Engineer: What is the target?

Analyst: MabA, a bacterial 3-oxoacyl-[acyl-carrier-protein] reductase. The site is an exposed strand edge and the helices flanking it.

Engineer: The target sequence is MDIASPRACRDAVEQCVNEFGGLDILVNVAGKHQMRRTESMSDADWEQDVAVNLNGPFFLCRAALPRLLERGGNIVNVSSIAGVEGQAYSAGYCAAKHGLIGLTRALAVEYTADRLRVNAVCPGGMLTPQIEQFSAPDNPNYDLIMRTASPRGMMQPLDVANVIAFLASDAAAAIHGAVYRVDNGKGAG

The starting minibinder is KKKRRPIIINVNGVLPVPVPVEVDDDDDDDDFVEKLGRALFVVFTVDDDDVVRILFELVEDDE

The predicted pose of the binder on its target:
């Protein structure tokens, strides 16, 4: 899996501006997660986790910011519960998702005096057709893997989409720099 | 008053083309939520070609 170059991110923003006259909302959706033992991660595996989950969102934030500032827009960064807690077999993913929370907070502070809002959502497990292809490393400790699961079960993507849409809406005008867990109760206990 | 909002949804960075969406206050919340739901759906694809196909369908599905 690859990410758009900085040039492609600038071009995408200009396309939006040319087609619709501006840009009000940027949503950076979470990237792919593949479990690996940390000692067996290749350099390429680490770099892929960072590129997809942190660099890509940054390049697009940077390109979009001038246009978002012109109109008083907002950014919603879709991180993960892996961005606010540890997960076994997920060193690169956790690092990148934590970095995305740091980026969200840095932008929120930097643009305090502007009409820009920047927030993050931290979803837990979601049910998708591709979940069956999610693999653990050989001979894993399943108790560690199951620590990330909510006792209430997995969410539908629409459950998370509703929260993202709310954060991006005018109804969330007082929400800035938030790191909002959407994890079906996993983190409560 | 209704307000049209240009939005970019970035999915995995696989496609160089954004998914521009215009919404207004009453009609497009369901459409925006649906597009976000499909974007979240594609984040767990196994194959880059599948992600491109799914995202292309997301852009084309409003017929």

Analyst: Every structure, gain, loss and tie here is a computational estimate, not a measurement. Each mutant is compared with the parent sequence, the best design so far.

Engineer: Take N10->M + N12->T + P16->I. Binder N10 pairs with the target strand and hydrogen-bonds to its N28; N12 and P16 only graze the target. Is affinity gained or lost?

Analyst: It is predicted to be lost, with no reliable pose. Methionine's poor hydrogen bonding may contribute.

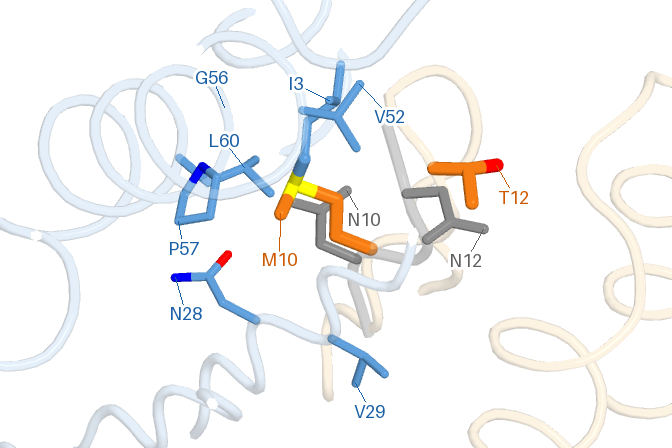
N10->M + N12->T near target N28, V29 and L60, with old side chains gray, new ones orange and target residues blue. These views use one predicted model apiece and draw its polar contacts as dashes; some don't hold up in repeat predictions, and the text doesn't count them.

Engineer: In I7->V + V14->E + D47->P, I7 rests on target I25, V14 brushes target M1, and D47 has no lasting contact. What is the expected outcome?

Analyst: Likely much improved, making this the parent sequence. The binder shifts: its G13 pairs with target V29, and its F44 takes over from L40 in the hydrophobic pocket around target M126, V160 and I164. That reseating may explain the gain, though no single replacement can be credited.

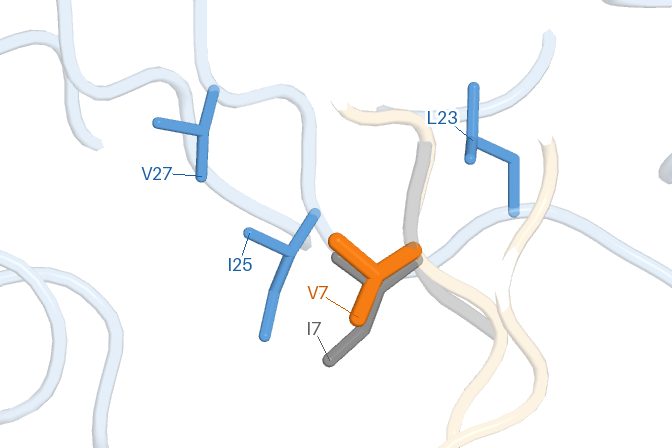
I7->V beside target L23, I25 and V27.

Engineer: Does V7->I + D29->E + F44->I improve binding? V7 touches target I25, D29 hydrogen-bonds to the target's S169–A171 loop, and F44 fills the pocket.

Analyst: No, predicted binding declines sharply. I44 contacts only target A161, probably underfilling the pocket, and E29 keeps just part of the loop bonding.

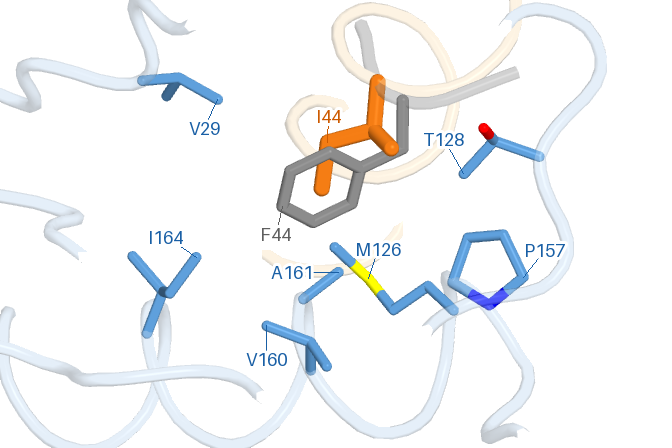
F44->I among target M126, V160, A161 and I164.

Engineer: D29->Q + G37->L + F44->M changes the same loop and pocket contacts, plus G37, which skims the target helix. Gain or loss?

Analyst: A large predicted loss. L37 meets target A161, N162 and A165, but Q29 hardly reaches the loop and M44 covers only part of the pocket, plausibly outweighing that.

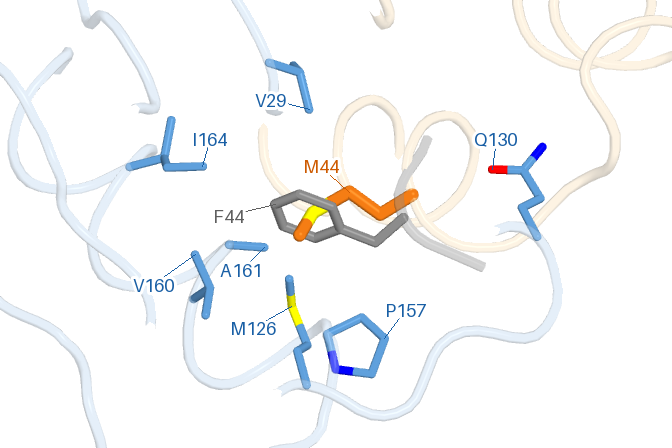
F44->M among target M126, P157 and V160.

Engineer: What do you expect from R5->K + F32->V + L40->R? R5 salt-bridges target D170, F32 lies on target I25 and S169, and L40 on target V27, A161 and I164.

Analyst: Likely severely impaired, without a dependable pose. Arginine's charge on that greasy surface is a plausible cause.

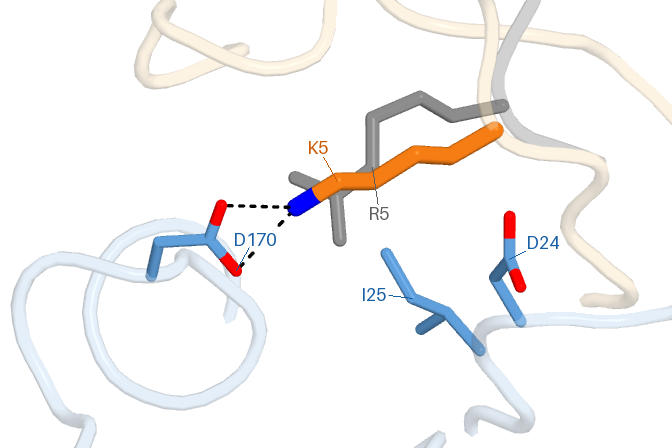
R5->K near target D24, I25 and D170.

Engineer: Is R4->E + D29->G + F32->Y an improvement? R4 grazes target F20, D29 holds the loop, and F32 covers target I25.

Analyst: No, modelled binding drops steeply. Y32 keeps its neighbours, while G29 lets go of the loop, suggesting that aspartate's hydrogen bonds matter.

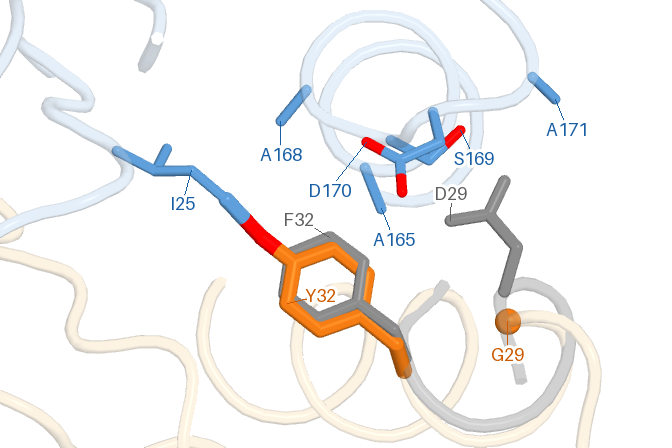
F32->Y + D29->G near target I25, S169 and D170.

Engineer: In P16->K + P20->S + V23->T, P16 touches target A12 and L60, P20 touches target F20, and V23 is clear of the target. Does affinity rise or fall?

Analyst: Neither is predicted, so the parent sequence stays. K16 trades target L60 for A8 and C9, and S20 still meets target F20. These positions seem tolerant.

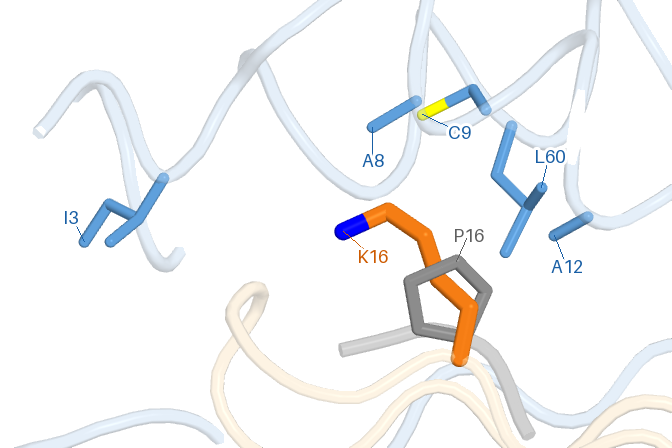
P16->K near target A8, C9, A12 and L60.

Engineer: What is the forecast for V7->I + E14->V + G37->A? V7 sits on target I25, E14 brushes the target's N-terminus, and G37 skims its helix.

Analyst: Likely impaired. I7 keeps its contact, V14 grazes target D2, and A37 meets target L158. These modest differences don't explain the decline.

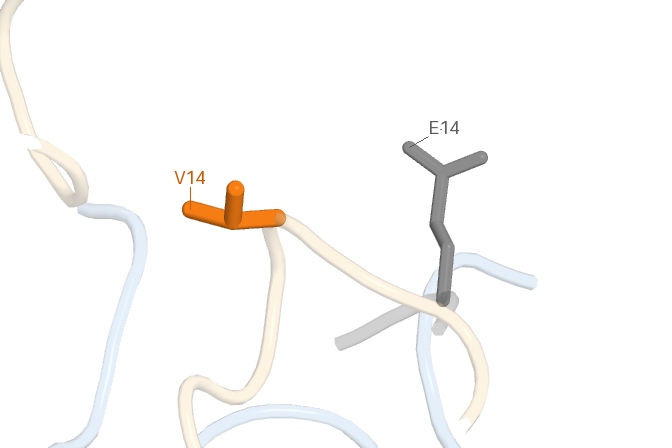
E14->V, with the old binder overlaid on the new pose and no target residue near enough to draw.

Engineer: Does N10->G + P20->V + T45->S bind better? N10 bonds to target N28 and touches its L60, P20 meets target F20, and T45 lies on target P129 and P157.

Analyst: No, computed binding declines. G10 keeps the backbone pairing but loses the side-chain contacts, and S45 slips off the prolines. Both trims probably cost something.

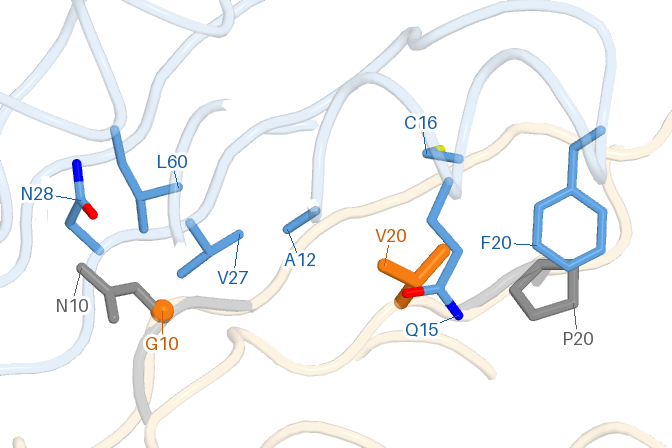
N10->G + P20->V near target F20, N28 and L60.

Engineer: In N12->V + L36->F + F41->M, N12 pairs with target V29, L36 touches target A165, and F41 covers target P157 and L158. Gain or loss?

Analyst: A heavy predicted loss, and the pose is uncertain. Branching at 12 or bulk at 36 may crowd the interface.

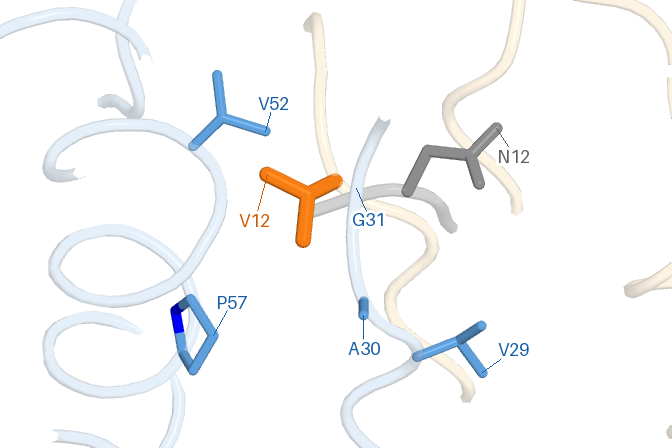
N12->V near target V29, A30 and G31.

Engineer: What is expected of I8->E + D29->V + V46->N? I8 nestles among target V13, C16, L23 and L26, D29 holds the loop, and V46 grazes target Q130.

Analyst: Likely much impaired, with no trustworthy pose. Burying glutamate in that hydrophobic patch should be costly, and valine's side chain cannot hydrogen-bond to the loop.

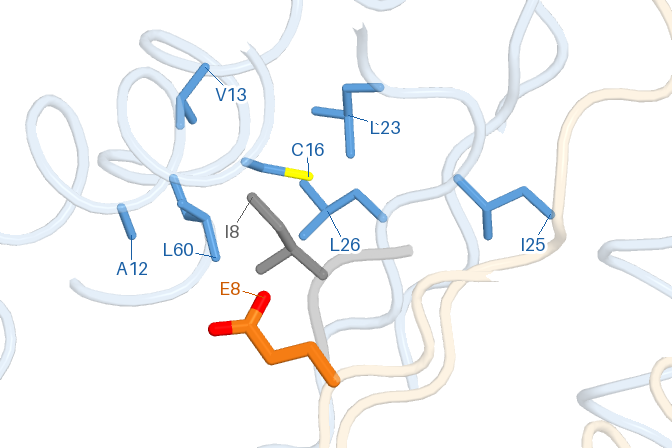
I8->E overlaid on the earlier pose, among target V13, C16, L23 and L26.

Engineer: Does P20->S + V33->M + V46->L help? Respectively, the old residues touch target F20, rest on A165 and brush Q130.

Analyst: No, predicted binding is on a par, and the parent sequence stands. M33 extends to target F166 and S169, but small losses elsewhere may offset that.

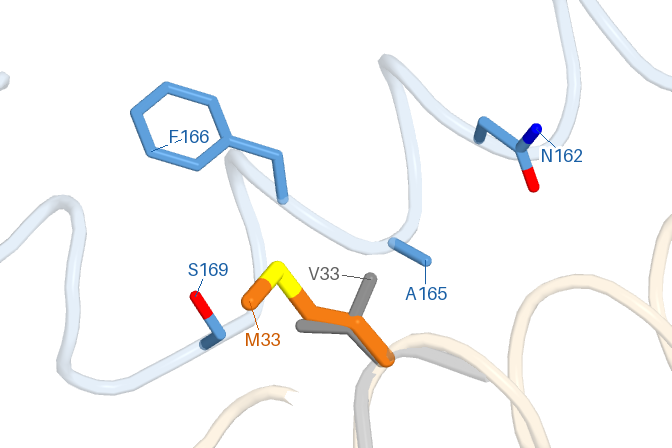
V33->M beside target A165, F166 and S169.

Engineer: In I8->D + N12->F + E14->W, I8 fills its patch, N12 pairs with target V29, and E14 skims the N-terminus. Which way does affinity go?

Analyst: Far down, in the prediction, and no pose is convincing. An acid again faces the hydrophobic patch, and the new rings may not fit.

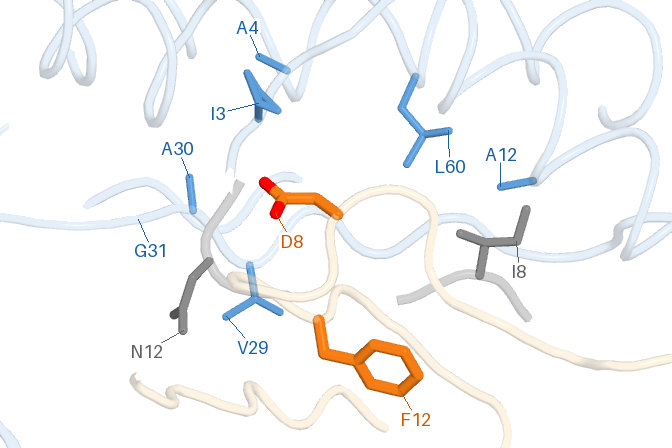
I8->D + N12->F overlaid on the earlier pose, near target A12, V29 and L60.

Engineer: And the outlook for N12->G + E14->D + P16->I? N12 and E14 sit as before, with P16 on target A12 and L60.

Analyst: Likely improved, so this becomes the parent sequence. D14 meets target A4, I16 adds target A4 and C9, and backbone bonds form from binder N10 to target A30 and binder G13 to target A4. Glycine may let the turn settle. P16->I also appeared in a losing mutant, so context seems to matter.

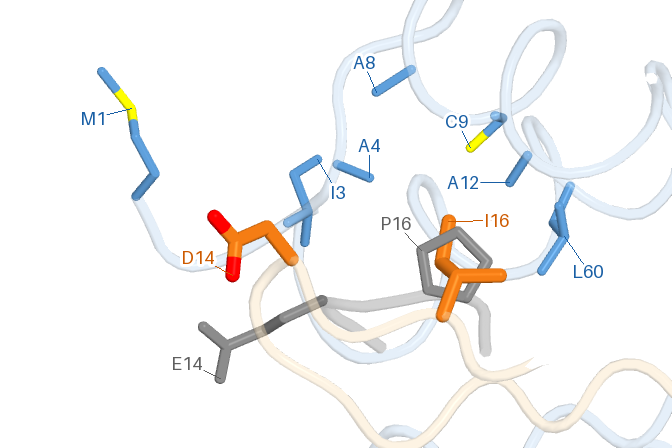
P16->I + E14->D near target A4, C9, A12 and L60.

Engineer: Is P6->M + L15->I + D48->P better? P6 pairs with target D24 and I25 and touches its F20; L15 and D48 make no sustained contact.

Analyst: Yes, predicted binding improves, and all these replacements enter the parent sequence. M6 adds a backbone hydrogen bond to target D24, plausibly through the amide hydrogen that proline lacks.

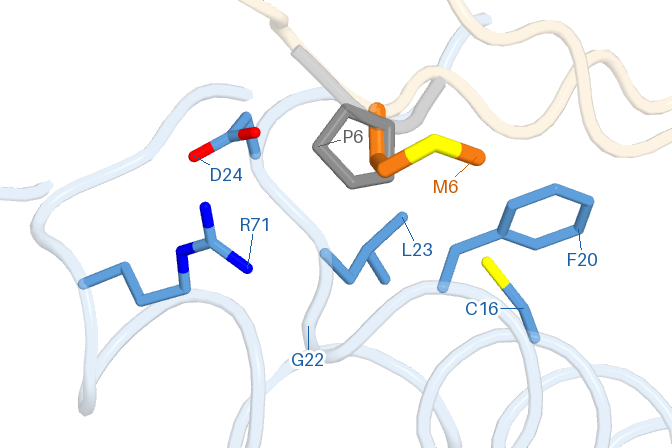
P6->M beside target F20, G22 and D24.

Engineer: In M6->P + D14->E + R38->E, M6 bonds to target D24, D14 touches target M1 and A4, and R38 is out of contact. Gain or loss?

Analyst: A large predicted loss. The extra bond to target D24 disappears, E14 disengages, and binder N10 loses target A30. Loosening both ends of the strand is a plausible reason.

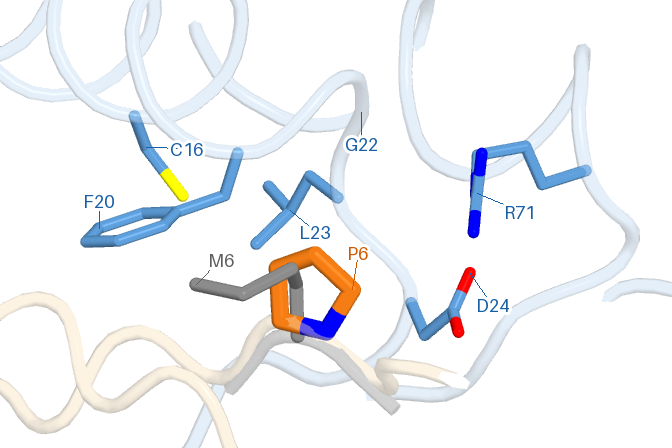
M6->P beside target F20, G22 and D24.

Engineer: Which design is best overall?

Analyst: The one reached with P6->M + L15->I + D48->P, predicted to bind far better than the start, with a confidently modelled interface: KKKRRMVIINVGGDIIVPVPVEVDDDDDDDDFVEKLGRALFVVFTVPPDDVVRILFELVEDDE

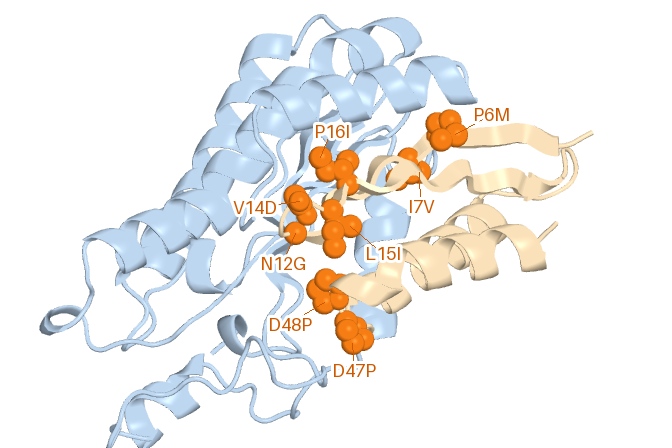
The final complex, target pale blue and binder pale orange, with side chains that differ from the start as orange spheres.

Engineer: What does this target want from a binder?

Analyst: The predictions favor a strand paired along target D24–A30, with a backbone donor at binder position 6, hydrophobic I8 and hydrogen-bonding N10. Beyond it, they favor small G12, short D14 and nonpolar I16. On the binder's helix, they favor aromatic F44 in the pocket, hydrophobic F32, L36, L40 and F41, and D29 against the loop, despite the like charge of target D170. Binder R5 pairs with that acid.

They disfavor charges at 8 or 40, branched or bulky residues at 12, and replacing D29 or F44. Since replacements always come in groups, each preference is an inference.